# Tuning a minibinder against a cupin barrel protein

The target is a Cupin 2 conserved barrel domain-containing protein from a Gammaproteobacteria bacterium.

Target sequence: MGVTVEKVGFSSREEAILIAKSEGHFNRDGAMKSGDLEDIHWHKTGLHIYVLSGTFETLDVESARTLVAGRGDLIKIPRRTLHAACCPDPSTYLVGFESEDAARNFRPELPEDLYKNA

The starting 92-residue minibinder: MPILVRDDGKESEAELVEETPDRLRFRAPEVRFEIEMPKVQYLILEDMVAKTGLTVVLHDIRLDGRLRITLLDARGEPEIRFGYRGKVRRLQ

The two are predicted to dock like this:
């Protein structure tokens, strides 16, 4: 359990879209600017991040490890998983959501709210 | 007590001045601010430090309450980075 990175090897946005669709996911483009840094947070639904360019670093809070992903890598962030992304350089990616509704309701949840609902 | 190390190696003189069931408030007179943060966020930081032994550096305190934290390895290189949000009040 926790954040994982898989070296899938896709080489284009179109290929990543096909992979996301094969999982039944709704997909959306994303980008982070150089030096962007997230607060520690979690989501009610899981998400997949297909890195298309740049470097995407994701802290998995539970293990206290930072996982590094580059072009062609797939980041999986399970529901209710504390994490924070950091992009030392600009990055672009595709996000796969479990459904269009999950994408529409997608938001960062506060760490303190995780323990209230457990 | 939180142990906050500035980017120049100086320890923050943050003092716990108030504790409620859900929140901690720290006063850092040397840098002239107070920070109120959720207790959970502080405990997460403590847990990560305990697991890794890395050095905590507080880089930035923004007027909107955003904090940037970096944990450094023994060589001084960044290994973990994250942000969190509290309420910041500047002391006069």
């Amino acid at each position: 359990m926790g954040v994982t990175v898989e070296k899938v090897g896709f080489s284009s946005r179109e290929e990543a879209i096909l992979i996301a669709k094969s999982e039944g996911h709704f997909n959306r483009d994303g980008a982070m600017k150089s030096g962007d840094l997230e607060d520690i947070h979690w989501h009610k639904t899981g998400l997949h991040i297909y890195v298309l360019s740049g470097t995407f670093e994701t802290l998995d809070v539970e293990s206290a490890r930072t996982l590094v992903a580059g072009r062609g890598d797939l980041i999986k962030i399970p529901r209710r998983t504390l994490h924070a992304a950091c992009c030392p350089d600009p990055s672009t990616y595709l996000v796969g959501f479990e459904s269009e509704d999950a994408a529409r309701n997608f938001r960062p949840e506060l760490p303190e709210d995780l323990y209230k609902n457990a | 007590m939180p142990i906050l190390v500035r980017d120049d190696g100086k320890e923050s003189e943050a003092e716990l001045v108030e504790e409620t069931p859900d929140r901690l408030r720290f006063r850092a007179p040397e840098v002239r601010f107070e920070i109120e943060m959720p207790k959970v966020q502080y405990l997460i930081l403590e847990d990560m430090v305990a697991k890794t032994g890395l050095t905590v550096v507080l880089h930035d305190i923004r007027l909107d309450g955003r904090l940037r934290i970096t944990l450094l390895d023994a060589r001084g290189e960044p290994e973990i980075r994250f942000g969190y949000r509290g309420k910041v009040r500047r002391l006069q």

The site spans the target's loop from L37 to I40, strand residues including L59, A64 and T66, and helical residues including V61, P111 and E112. The binder meets it mainly with its first helix and its eighth strand. All structures and outcomes here come from computation, and none has been measured.

Each variant is built from and compared with the best design so far. Mutations always refer to the binder.

## E79D and G83A

The backbone of E79 hydrogen-bonds to target T66, and that of G83 to the backbone of target E38. The variant ranks about the same and is set aside. D79 only grazes T66, and binder Y84 loses its bond to D39, but A83 keeps the E38 bond, adds one to I40 and leans on L37. Gains and losses may cancel.

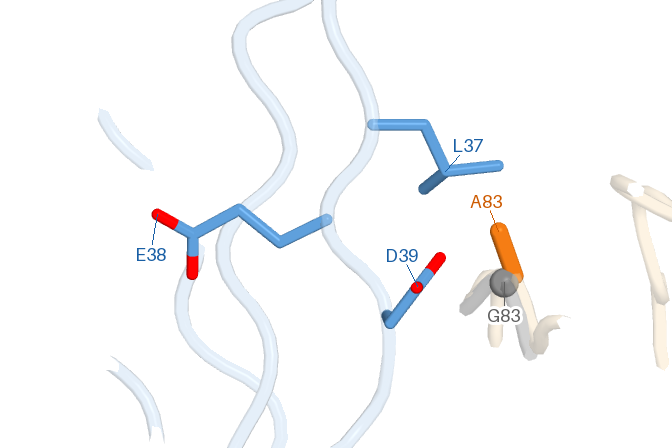
G83A near target L37, E38 and D39, with the old side chain gray, the new one orange and the target blue. Only one of the repeated predictions is pictured each time, with dashes for its possible hydrogen bonds; the discussion ignores those that don't recur across predictions.

## M48Y and R66I

M48 rests against target L59, V61 and A64, while R66 bonds to the target's L37 backbone and forms a salt bridge with D39. The pair is expected to hurt badly, and no reliable binding pose emerges. Tyrosine may crowd the nonpolar patch, and isoleucine cannot make arginine's polar bonds.

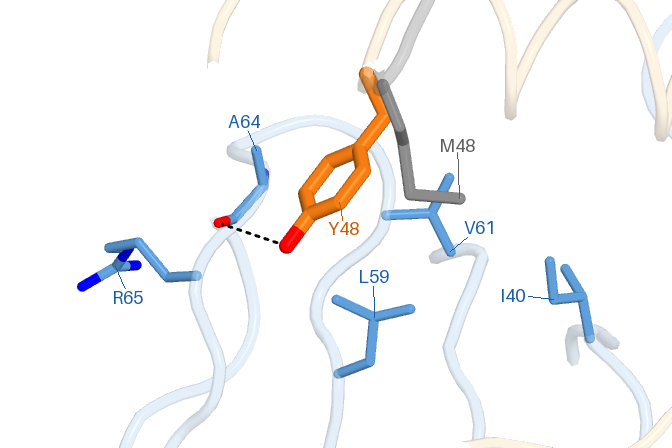
M48Y beside target I40, L59, V61, A64 and R65.

## M48Y and T52Q

The same replacement of M48 now comes with a change at T52, which just brushes target A64. This variant ranks far worse, again without a dependable pose. The shared tyrosine is the natural suspect, though it is never tested alone.

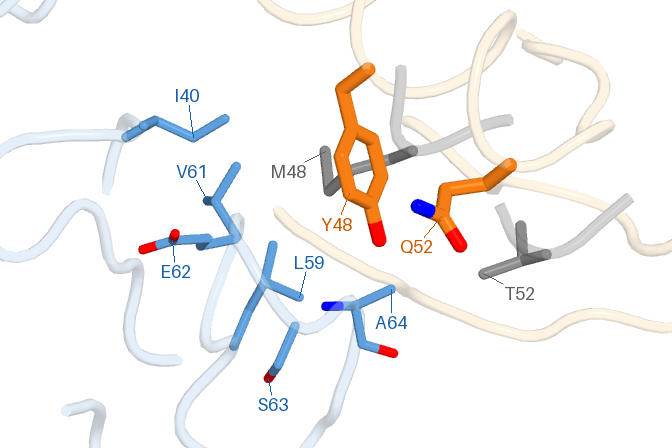
M48Y and T52Q near target L59, V61, E62 and A64.

## K51P and R85N

K51 hydrogen-bonds to the backbone of target E62, and R85 lies at the edge of target D39. A much weaker binder is expected. P51 makes no lasting contact, and N85 only skims D39 and L110. Proline removes the bonding side chain and probably distorts the helix.

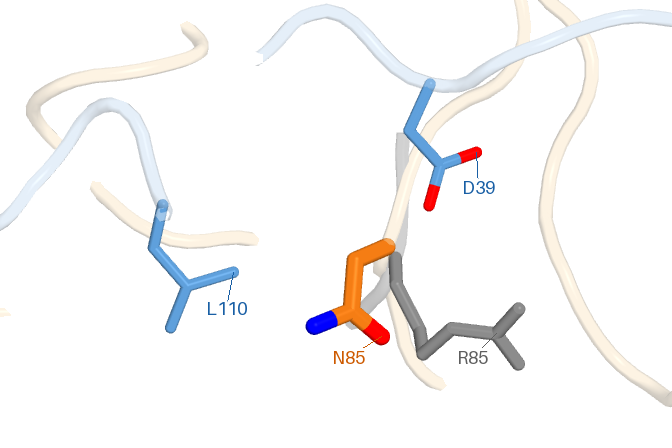
R85N beside target D39 and L110.

## L54K and F82I

L54 has no consistent target contact, whereas F82 nestles against target I40 and L59. The result ranks worse. K54 stays clear and I82 keeps both partners, but binder P38 loses target E112 and binder V40 loses target Y115. A smaller, branched side chain at 82 may seat the binder less well.

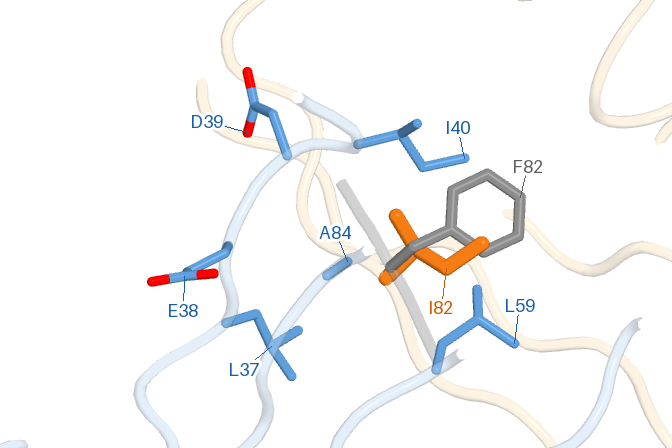
F82I among target residues including I40, L59 and A84.

## A50E and E77R

Neither A50, in the helix, nor E77, in a loop, holds a contact with the target. The ranking is essentially unchanged, so the starting design stays. Both new side chains also remain off the interface, which probably explains the tolerance.

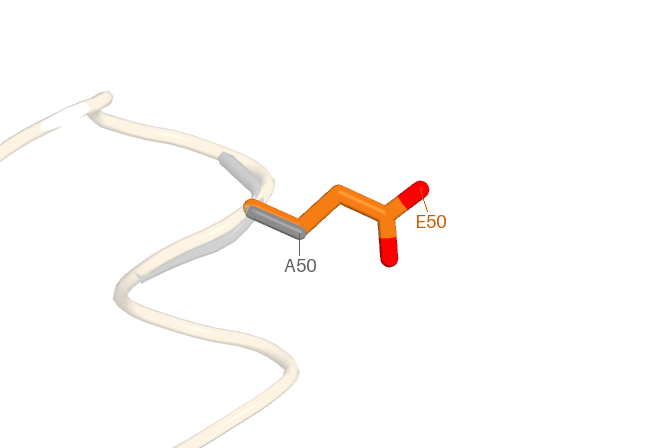
A50E, with no target residue close enough to draw.

## F82Q and Y84Q

F82 covers target I40 and L59, and the backbone of Y84 bonds to target D39. With glutamine at both positions, the design ranks far worse and cannot be placed with confidence. A polar amide is likely a poor substitute for a ring against those greasy side chains.

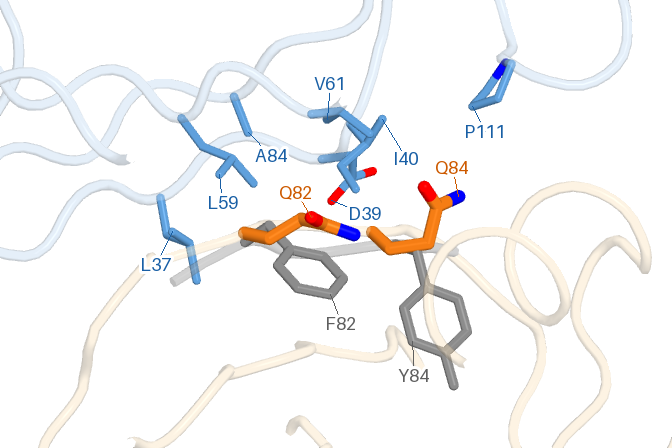
F82Q and Y84Q laid onto the earlier design's pose, near target D39, I40, L59 and P111.

## Q41I and Q92N

Q41 lightly touches target P111 and E112, and Q92, at the chain's end, has no regular partner. This variant is expected to be a much stronger binder, and both mutations are carried forward. I41 sits against P111, binder I44 gains target V61, and binder R68 bonds to the backbone of target G35. N92 remains uninvolved, so a nonpolar fit against the proline ring is the likelier cause, although the mutations are not separated.

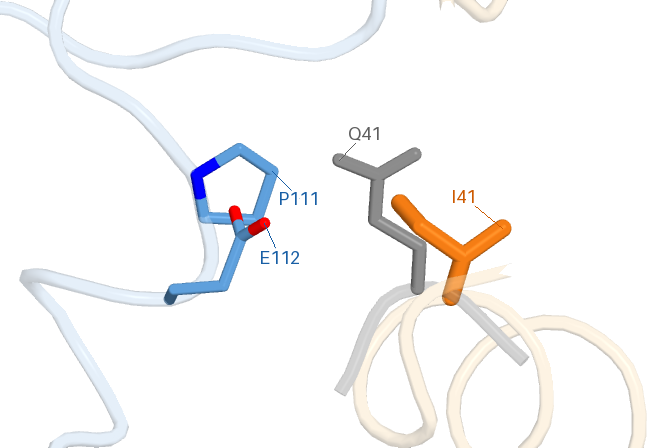
Q41I beside target P111 and E112.

## V40K and F82Y

V40 lies against target P111, E112 and Y115, and F82 against target I40 and L59. Together these mutations are expected to hurt severely, leaving no trustworthy pose. Each puts a charged or polar group into a largely nonpolar contact, and either could be responsible.

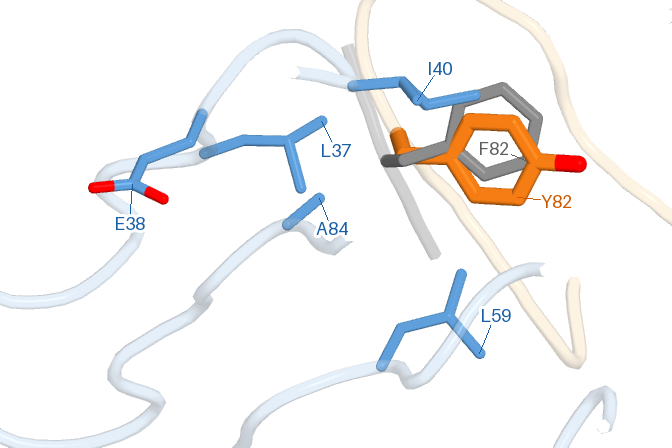
F82Y among target L37, E38, I40, L59 and A84.

## I41E and R81Y

I41 contacts target P111, and in this design R81 forms a salt bridge with target E57. The variant ranks far worse. The pose shifts: E41 disengages, Y81 barely reaches L37, binder I44 and M48 lose V61, and R68 loses G35. Glutamate near target E112 may be repelled, and tyrosine cannot replace the salt bridge.

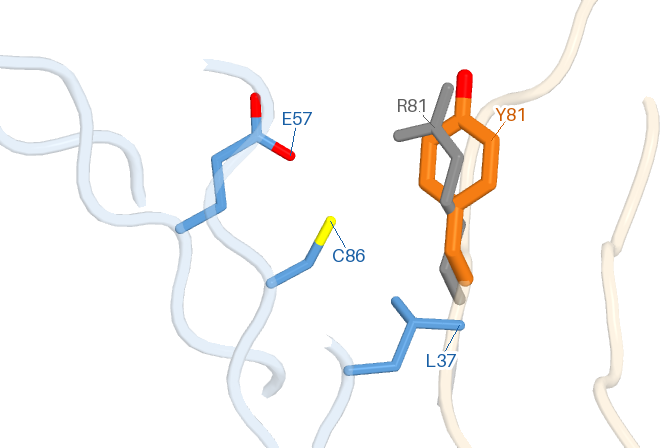
R81Y near target L37, E57 and C86.

## M48L and D60E

M48 spans target L59, V61 and A64, while D60 makes no steady contact. Little change in binding is expected, and the variant is not kept. L48 retains only A64, and E60 stays free. Binder K51 gains A64 as I80 loses it, and R81 loses its salt bridge. Leucine's similar size and nonpolar character may be enough here.

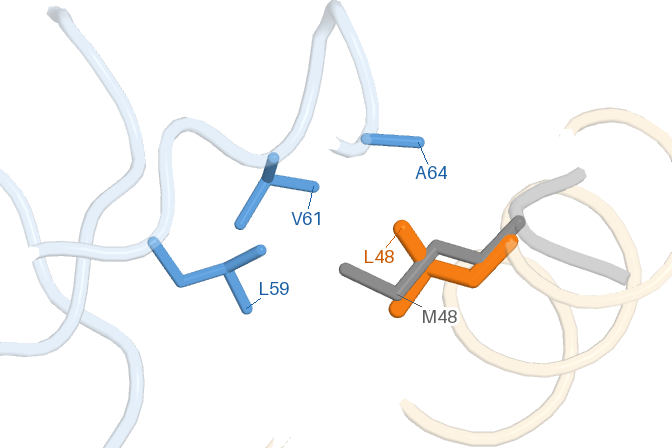
M48L beside target L59, V61 and A64.

## L43M and I80P

L43 does not engage the target, but I80 sits against target L59 and A64. The expected result is a far weaker binder. M43 stays uninvolved, while P80 meets E57 and T66 instead. Binder E79 loses its T66 bond and R81 its salt bridge, suggesting that proline, which lacks a backbone NH, disrupts the strand.

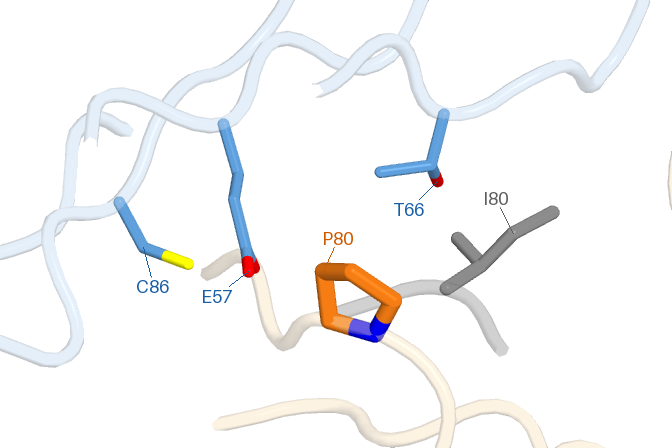
I80P near target E57, T66 and C86, with the old binder laid onto the new pose.

## F82H and Y84R

These mutations replace the F82 ring on target I40 and L59, and Y84, whose backbone bonds to target D39. The design ranks far worse. R84 preserves that bond, but H82 touches only I40. Binder I44 trades V61 for I40, M48 loses V61, and R68 loses G35. Histidine is plausibly too small and polar for this spot, though arginine may contribute.

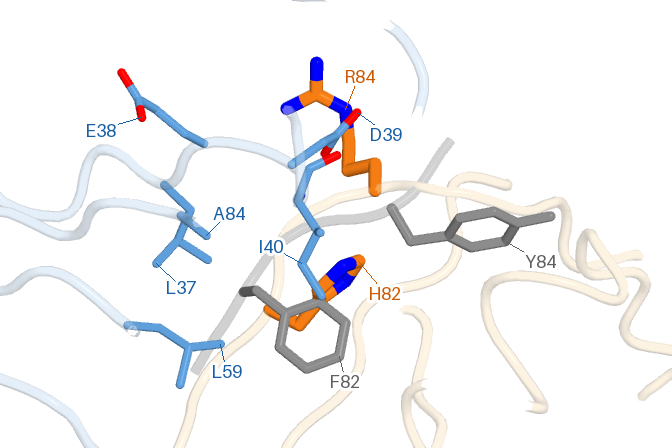
F82H and Y84R near target D39, I40, L59 and A84.

## E77R and E79R

E77 has no lasting partner, and E79 bonds to target T66 through its backbone. The double swap is expected to help, and it joins Q41I and Q92N in the best design so far. R77 remains free, R79 keeps the backbone bond, and binder R68 loses G35, so the contacts do not explain the gain. Added positive charge may suit this acidic site. That would fit the neutral result when E77R came with a new glutamate at 50.

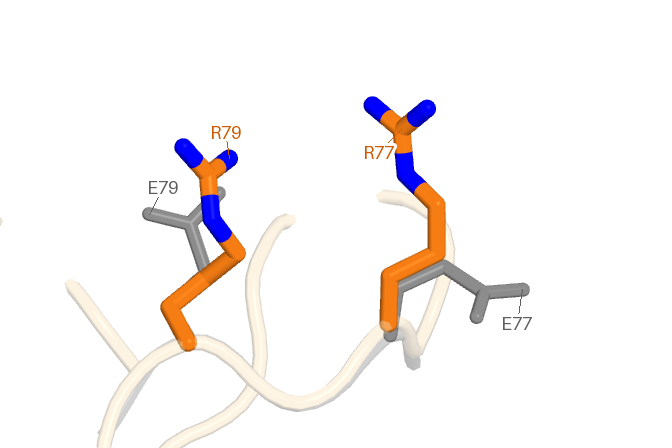
E77R and E79R, with no target residue close enough to draw.

## M48S and K51Q

M48 now contacts target L59 and A64, while K51 touches A64 and bonds to the E62 backbone. This variant ranks far worse, with its pose uncertain. Serine probably leaves the nonpolar patch uncovered, and glutamine gives up lysine's reach and charge.

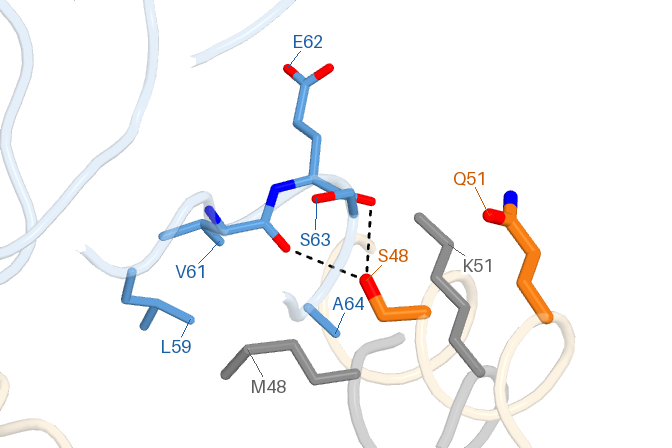
M48S and K51Q near target L59, V61, E62 and A64.

## R66Y and G83H

R66 holds target L37 and D39, and G83 pairs with the target backbone at E38 and I40. The mutations are expected to weaken binding greatly. In a shifted pose, Y66 only grazes D39, and H83 trades its backbone pairing for contacts with D39 and L110. Binder P38 and I41 gain contacts around P111 and E112, but V40 loses P111, I44 loses V61 and M48 loses L59. Histidine may be too bulky where alanine fitted, and the lost salt bridge may add to the cost.

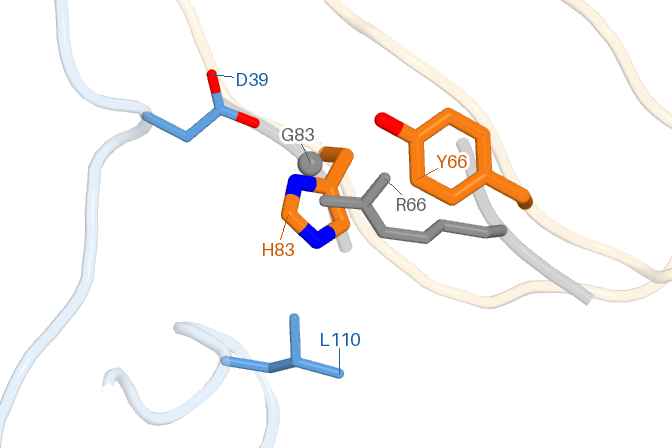
G83H and R66Y near target D39 and L110, with the old binder laid onto the new pose.

## The resulting design

The best design overall carries Q41I, E77R, E79R and Q92N. It ranks far better than the start, and its interface is predicted with confidence.

Final sequence: MPILVRDDGKESEAELVEETPDRLRFRAPEVRFEIEMPKVIYLILEDMVAKTGLTVVLHDIRLDGRLRITLLDARGRPRIRFGYRGKVRRLN

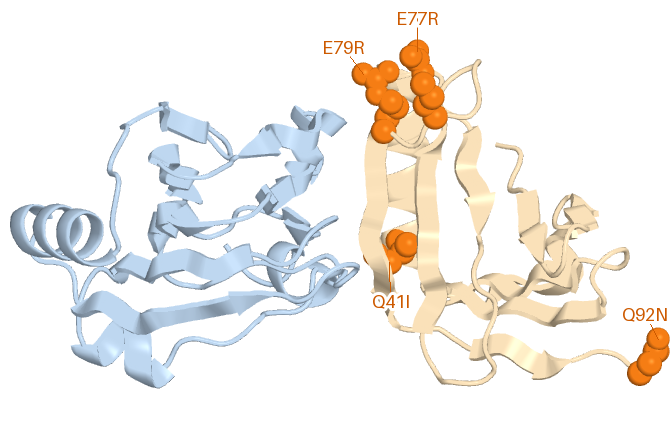
The final complex, with the target pale blue, the binder pale orange and the changed side chains as orange spheres.

## What this target wants

The predictions favor a nonpolar helix face: binder V40 against target P111, E112 and Y115, I44 against V61, and methionine or leucine at 48 by A64. Isoleucine at 41 accompanies the largest gain, though its P111 contact is not steady in the final model.

Along the binder's strand, they favor I80 and F82 over target L59, A64 and I40, a small residue at 83, and backbone bonds to target T66 and E38 through I40. Every variant that replaces F82 ranks lower.

Around this core, the favored design is positively charged. Binder R66 pairs with target D39, R85 with E112, and K51 with the E62 backbone, while R77 and R79 may help from a distance.

Because the mutations come in pairs, individual blame is inferred. Still, the predictions argue against proline in the contacting helix or strand, polar groups at 40, 48 or 82, bulky rings at 48 or 83, and giving up R66.